# Shaping a nanobody against a DeoR-like helix-turn-helix domain

The target is a DeoR-like protein from Bacteroidota with a helix-turn-helix domain, and the sequence shown may be only part of the protein. The site lies on its first two helices and the adjoining loops, where leucines sit among charged and polar residues.

Target: MLKGERQALILSKLQEDKKVLSSDLSMQLNVSEDTIRRDLKELASEGKLLKVHGGAIITSQNLYAYKENEIYDHDKKL

Starting nanobody: QVQLVETGGGLVQPGGSLRLSCTASGFNLSSKIRTWYRQAPGKQRELVAVIYPSGNTTNYTDSVRGRFTISRDNTKNMVYLQMNSLKPEDTAVYYCNVFLDNSWGQGTQVTVSS

Structure prediction before any mutation:
Amino acid sequence: MLKGERQALILSKLQEDKKVLSSDLSMQLNVSEDTIRRDLKELASEGKLLKVHGGAIITSQNLYAYKENEIYDHDKKL
Amino acid sequence: QVQLVETGGGLVQPGGSLRLSCTASGFNLSSKIRTWYRQAPGKQRELVAVIYPSGNTTNYTDSVRGRFTISRDNTKNMVYLQMNSLKPEDTAVYYCNVFLDNSWGQGTQVTVSS
Repeated sequence: MLKGERQALILSKLQEDKKVLSSDLSMQLNVSEDTIRRDLKELASEGKLLKVHGGAIITSQNLYAYKENEIYDHDKKL
Repeated sequence: QVQLVETGGGLVQPGGSLRLSCTASGFNLSSKIRTWYRQAPGKQRELVAVIYPSGNTTNYTDSVRGRFTISRDNTKNMVYLQMNSLKPEDTAVYYCNVFLDNSWGQGTQVTVSS
């Protein structure tokens, strides 16, 4: 599987589940966790996800873009 | 509860073809990323093919690219794997699943005899 295809699959699953685990991705994609860590680092540097311990979560921008024209209600919520 | 049943395996000569089917019951899987995996004796289960919900985007492991085709029929909750130009190295038990799901069926045996 090409790197671009693998990274697109990670992002698509992340959009679906809101979070992914590096161990699950490594097992299911038949690549090392080191490879997954590099993928997540690259995607994070592009602003496409947020790295967390053991995986990644969707960005707040993706969450707000998904919610029904809530663009105006983007106030910082942490 | 999702139940997945793989069918269509068999014994085939090198260069032959088989079409695998995946039936699913319990839940509608039309919004899910669907997958085929295989496990050869003494090896870990490996991802073979992926199909996105629309059916228009597919990915393959390098060893089967150009020979295998994954497809889906969301009206029947079905996924297929067309396997052409089969090689002895393709001998394995084949499993369908939803990507990142840990529920597995019994699989279907594909044997490519030398």

All structures and binding effects here are computed estimates that only experiments could confirm. Numbering runs sequentially along each chain, with no antibody scheme applied. Each trial mutates the incumbent, the best nanobody so far, and residues belong to the nanobody unless marked as the target's.

At the start, CDR1 and CDR2 lie along the target's first helix, from E5 to E16. In CDR3, F99 and L100 reach across both helices. The framework contributes too: R65 forms a salt bridge with target E5, while Y37, R45 and L47 hydrogen-bond around target Q28 and N30.

## The three CDRs across the helices

Trial 1 is V50F+N56R+N59G, all in CDR2. V50 rests against target L9, N56 has no lasting contact, and N59 hydrogen-bonds to target E5. Predicted affinity decreases. The variant cannot be placed reliably on the target, so no contacts explain the loss.

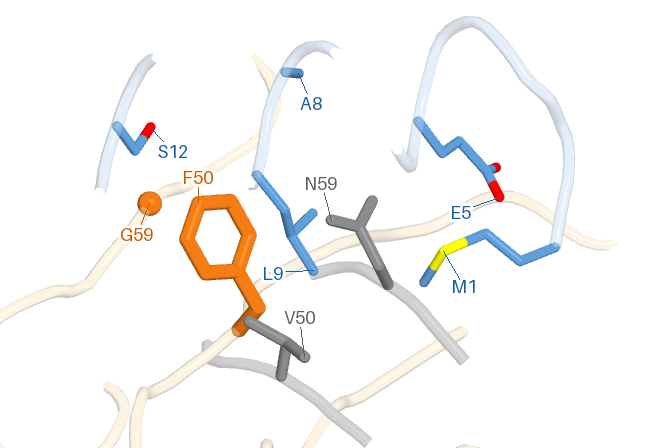
V50F and N59G near target E5 and L9, with old side chains gray, new ones orange and target residues blue. Only one of the repeated predictions is pictured each time, with dashes for its possible hydrogen bonds; some don't hold up in repeat predictions, and the text doesn't count them.

Trial 2, S31M+Y52F+L100I, alters each CDR. S31 grazes target E16, Y52 lies against target L9 and S12 and hydrogen-bonds to the L9 backbone, and L100 contacts target K13, D24, L25 and Q28. The result is a poorer predicted binder with an uncertain pose. Losing the tyrosine hydroxyl while keeping the bulky ring may contribute.

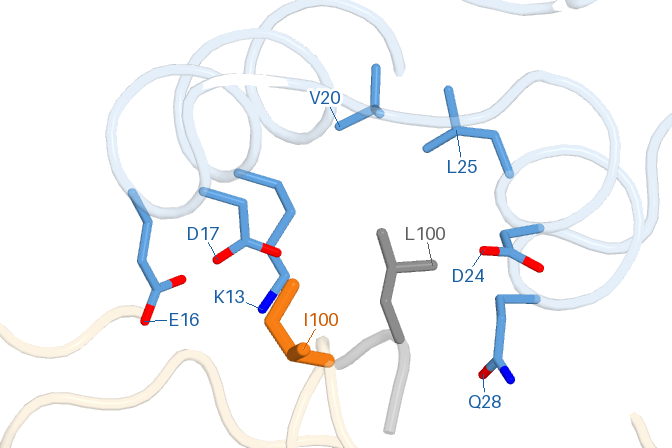
L100I laid onto the incumbent's pose, near target K13, D24, L25 and Q28.

Trial 3 makes S31N+K32Y+I33V in CDR1. Beside the lightly engaged S31, K32 forms a salt bridge with target E16, and I33 covers target L9 and S12. Predicted affinity decreases, and no dependable complex emerges. Tyrosine removes a charge and valine shortens a nonpolar side chain, but their effects cannot be separated.

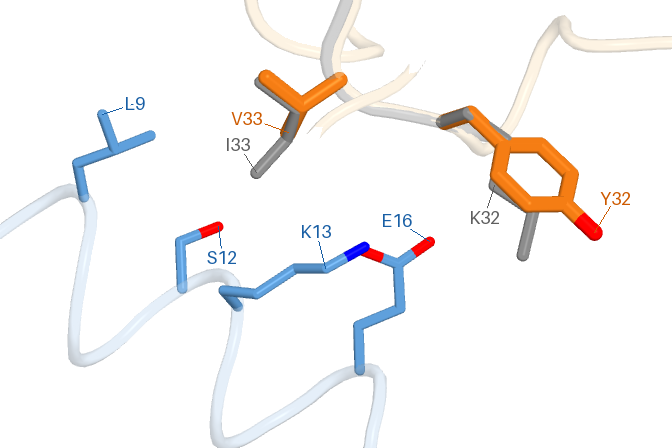
I33V and K32Y overlaid on the incumbent's pose, with target L9, S12, K13 and E16.

Trial 4 is K32L+L100V+D101T. It replaces the lysine paired with target E16, the leucine spanning both helices, and a CDR3 aspartate that brushes target Q28. This is a poorer predicted binder, with no clear placement. Valine may be too short to span the helices, though it is not tested alone.

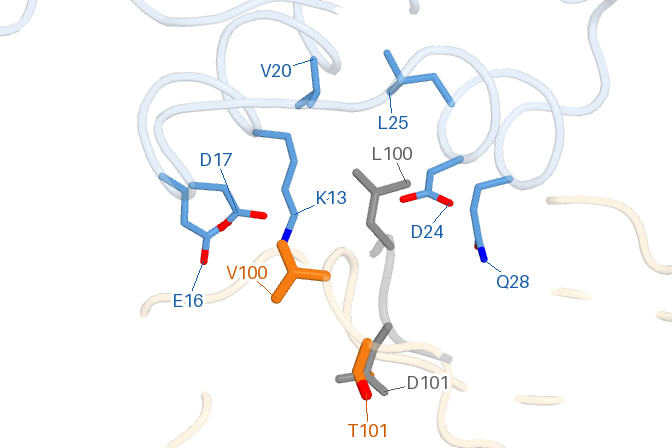
L100V and D101T laid onto the incumbent's pose, beside target K13, D24 and Q28.

## CDR2 and the first helix

Trial 5 makes N59G alone, removing the amide that hydrogen-bonds to target E5. Predicted affinity is essentially unchanged, and the starting design remains the incumbent. Glycine only skims target M1 and E5. Elsewhere, Y52 gains a hydrogen bond to the backbone of target A8, R65 meets target L2, and L100 leaves target L25. The amide seems dispensable, perhaps because R65 still engages target E5.

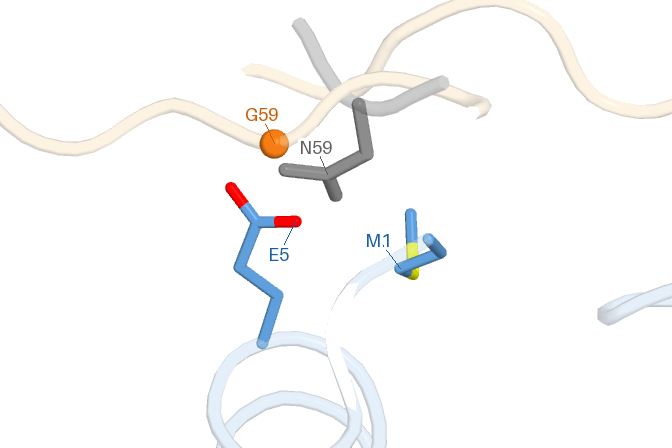
N59G beside target M1 and E5.

Trial 6 is N56R, at a position with no lasting target contact. Predicted affinity decreases, and the binding mode becomes uncertain. The contacts do not explain why a long, positive side chain is unfavorable here.

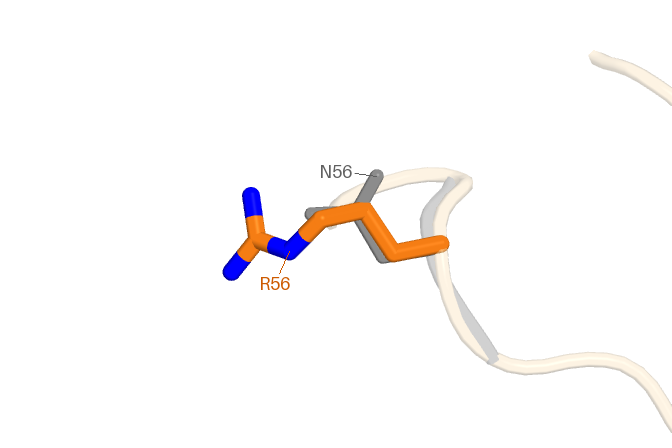
N56R laid onto the incumbent's pose, with no target residue close enough to draw.

Trial 7 combines Y52F+T58M+N59D. Y52 hydrogen-bonds to the backbone of target L9 and N59 to target E5, while T58 has no regular partner on the target. The variant is a poorer predicted binder and lacks a reliable pose. Phenylalanine cannot make the tyrosine's hydrogen bond, and aspartate may repel target E5, so either could contribute.

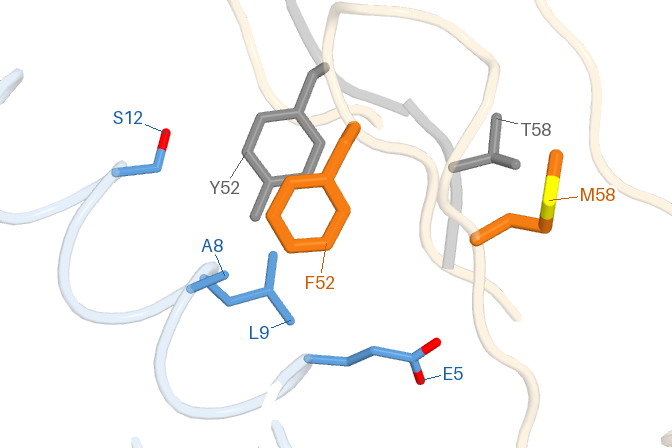
Y52F and T58M with target E5, A8, L9 and S12.

Trial 8 combines Y52L+N56R+N59G, replacing the tyrosine over target L9 and S12, the unengaged N56, and the asparagine at target E5. Predicted affinity increases greatly, and all three mutations enter the incumbent. L52 nestles against target A8, L9 and S12, while R56 stays unengaged and G59 only skims the surface. R65 gains contact with target L2 and F99 with target Q28, whereas Y37 loses its packing against target Q28 and L100 leaves target L25.

Alone, N59G is neutral and N56R unfavorable, which points to Y52L, possibly in cooperation with them. A compact aliphatic side chain may fit this largely nonpolar patch better than a ring, even at the cost of a hydrogen bond.

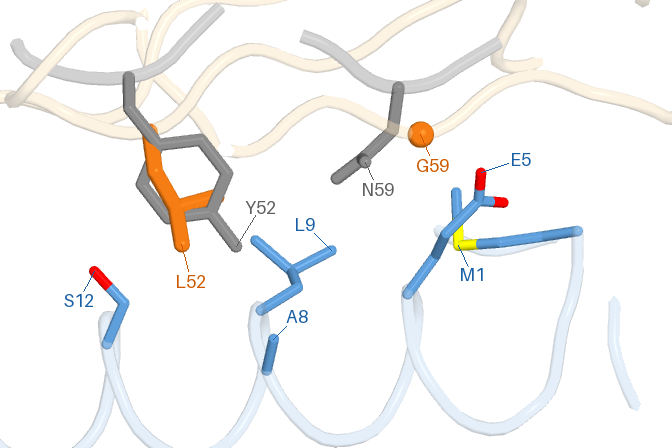
Y52L and N59G facing target M1, E5, A8, L9 and S12.

## Around target L9 and the second helix

Trial 9 is K32L+V50F+L100I. K32 pairs with target E16, V50 touches target L9, and L100 now contacts target K13, D24 and Q28. This is a far poorer predicted binder, and it adopts a different pose. F50 meets target L9, S12 and L78, while L32 and I100 make only glancing contacts around target Q28. The shift appears to cost both positions their earlier partners.

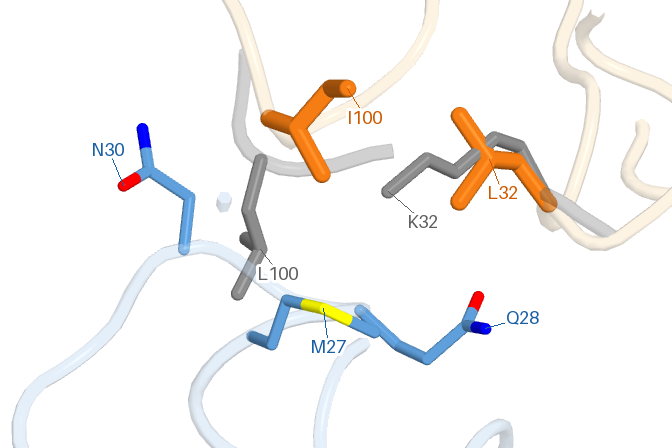
L100I and K32L near target M27, Q28 and N30, with the incumbent laid onto the variant's pose.

Trial 10 makes G59Y+F99W+L100Q. G59 skims target M1 and E5. F99 sits among target L9, K13, L25, Q28 and L29, and L100 lies alongside, reaching target D24. Predicted affinity decreases sharply, leaving no trustworthy pose. Larger rings may crowd positions 59 and 99, and glutamine makes a nonpolar contact polar.

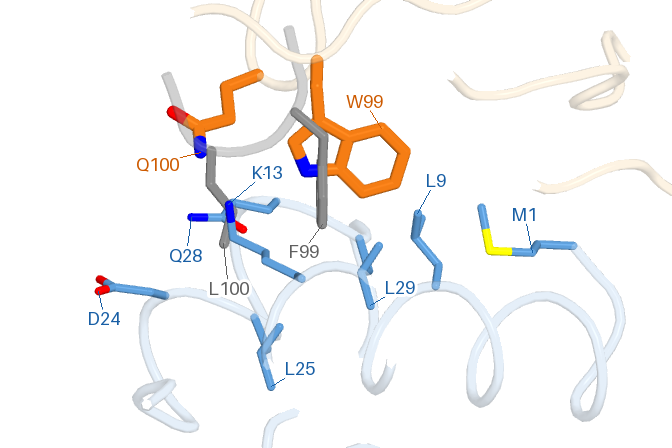
F99W and L100Q among target L9, K13, D24, L25, Q28 and L29.

Trial 11, L52V+F99I+L100T, changes the leucine over target A8, L9 and S12 and both CDR3 residues that span the helices. A much poorer predicted binder results, without a settled placement. All three replacements are smaller and branch at the beta carbon, so they may fall short of the surfaces previously covered.

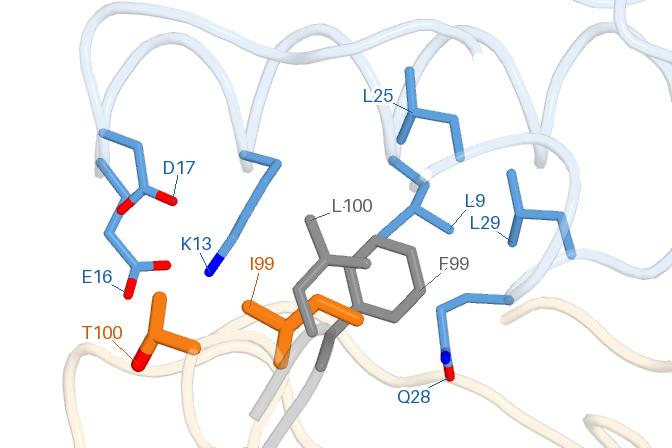
F99I and L100T overlaid on the incumbent's pose, near target L9, K13, L25 and L29.

Trial 12 makes V50F alone, at the valine touching target L9. Predicted affinity increases strongly, and the variant becomes the incumbent. F50 keeps target L9 and extends to target M1 and E5, plausibly covering nonpolar atoms beyond valine's reach.

This design differs from that of trial 1 only in having leucine rather than tyrosine at 52. The value of F50 therefore seems to depend on its neighbor, perhaps because rings at both positions crowd each other.

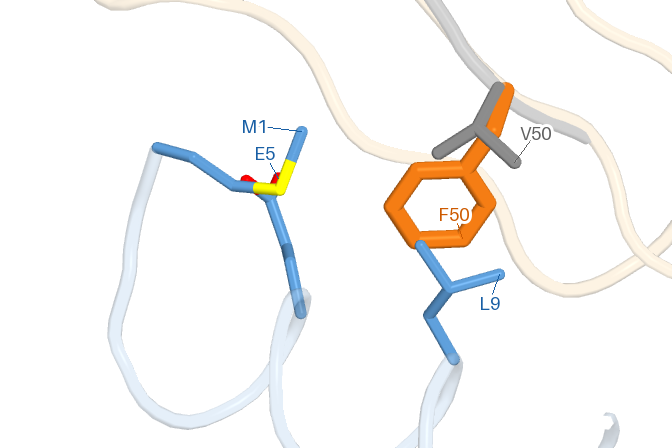
V50F beside target M1, E5 and L9.

Trial 13 is G59P+F99I+L100T, altering the glycine near target M1 and E5 and the CDR3 pair lying between target K13 and Q28. Predicted affinity decreases steeply, and the complex is poorly defined. Proline may strain the CDR2 backbone, and the smaller CDR3 residues may lose packing, as suggested for trial 11.

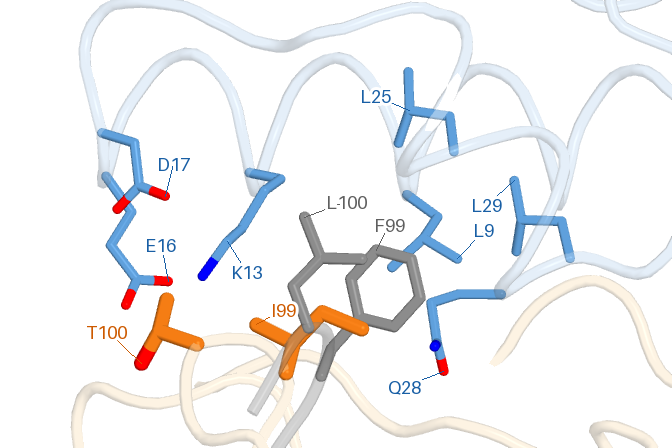
F99I and L100T laid onto the incumbent's pose, with target K13, L25, Q28 and L29.

## The flanks near target E16 and E5

Trial 14 makes K32L+L100I+D101S. K32 forms the salt bridge with target E16, L100 contacts target K13, D24 and Q28, and D101 now has no persistent contact. The variant is a better predicted binder and becomes the incumbent. L32 lies against target E16, I33 gains packing and a backbone hydrogen bond with that same residue, and I100 keeps the leucine's partners. Backbone-mediated hydrogen bonds from Y37 to target Q28, and from R45 and L47 to target N30, are lost.

Only D101S separates this design from the trial 9 variant, so it matters in this background. Serine has no lasting target contact to explain why. Removing the negative charge might alter the shape of CDR3 or ease its approach to acidic target residues.

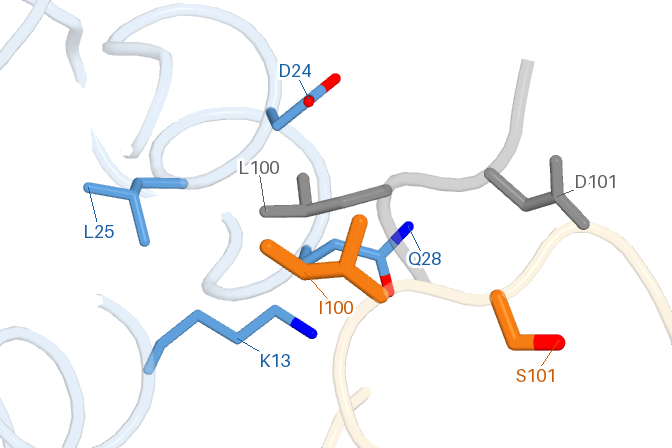
L100I and D101S near target K13, D24, L25 and Q28.

Trial 15, L52Y+G59N+I100L, restores three starting residues. L52 touches target L9 and S12, G59 lies near target M1 and E5, and I100 meets target K13, D24 and Q28. Predicted affinity decreases greatly, with no reliable pose. This fits the proposed crowding between F50 and Y52, although the other reversions may contribute.

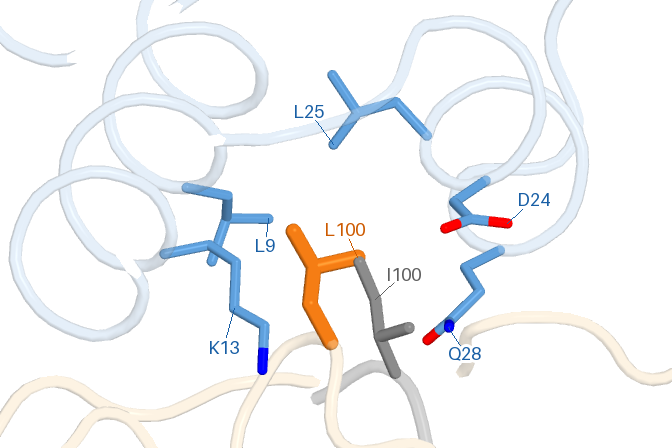
I100L with target L9, K13, D24, L25 and Q28.

Trial 16 is G59L alone, at the glycine skimming target M1 and E5. It gives a far poorer predicted binder whose placement is unresolved. Asparagine is tolerated here in the starting design, but with F50 now against the same target residues, there may be little room for leucine.

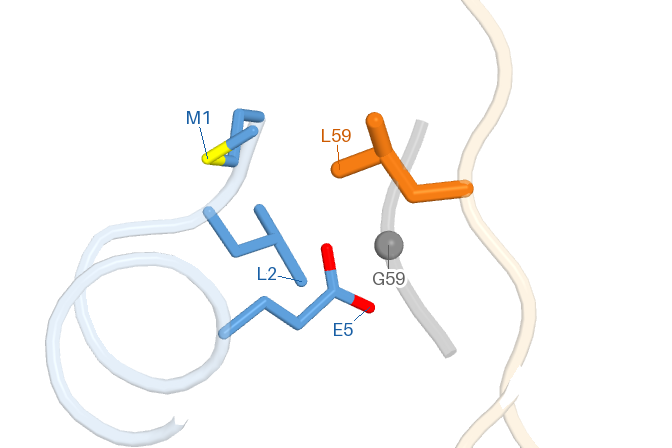
G59L beside target M1, L2 and E5.

Trial 17 combines L32V+I33L+P53L. L32 touches target E16, I33 runs along target L9, S12, K13 and E16, and P53 in CDR2 grazes target S12. Predicted affinity decreases markedly, and no convincing complex forms. Altered branching may spoil the fit of CDR1, or losing proline may loosen CDR2.

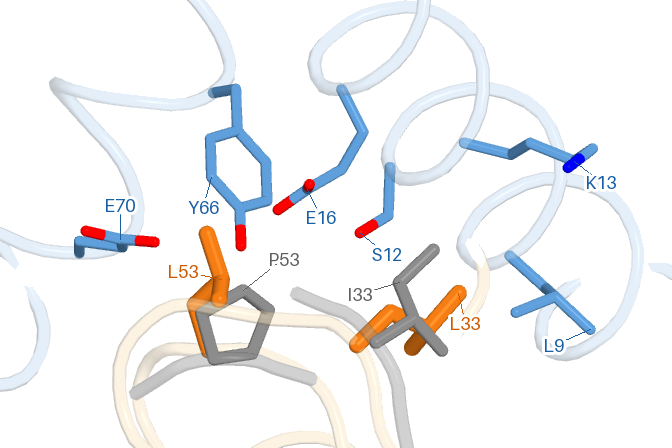
I33L and P53L near target L9, S12, K13 and E16.

## The interface as a whole

The best design overall comes from trial 14 and is a far better predicted binder than the start. It carries K32L+V50F+Y52L+N56R+N59G+L100I+D101S.

Final nanobody: QVQLVETGGGLVQPGGSLRLSCTASGFNLSSLIRTWYRQAPGKQRELVAFILPSGRTTGYTDSVRGRFTISRDNTKNMVYLQMNSLKPEDTAVYYCNVFISNSWGQGTQVTVSS

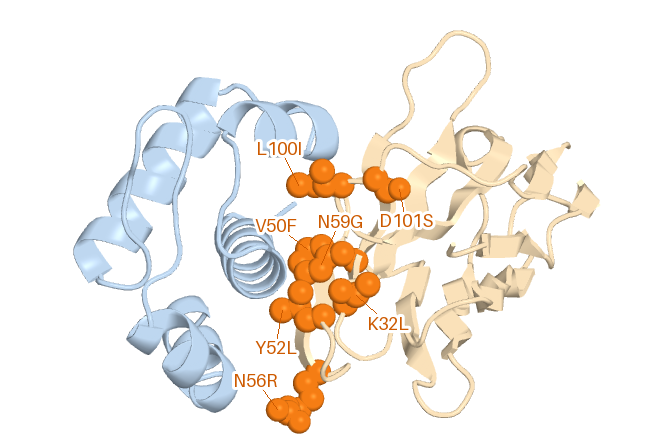
The final complex, with the target pale blue, the nanobody pale orange and side chains that differ from the start as orange spheres.

The predictions favor a nonpolar cluster around target L9: isoleucine at 33, phenylalanine at 50 paired with leucine at 52, and phenylalanine at 99 reaching target L25 and L29. Leucine or isoleucine at 100 extends this surface across the helices. Polar framework residues hold the edges, with Y37 at target Q28, D62 at the backbone of target M1, and R65 at target E5. Glycine suits position 59, and leucine can replace the lysine at 32 when accompanied by I100 and S101.

The predictions disfavor rings at both 50 and 52, and a bulky residue at 59 beside F50. Variants that resize F99, shorten position 100 or make it polar, or replace I33 also fare poorly, though always alongside other mutations. Above all, they favor side chains that fit together around target L9, even where that means giving up a hydrogen bond.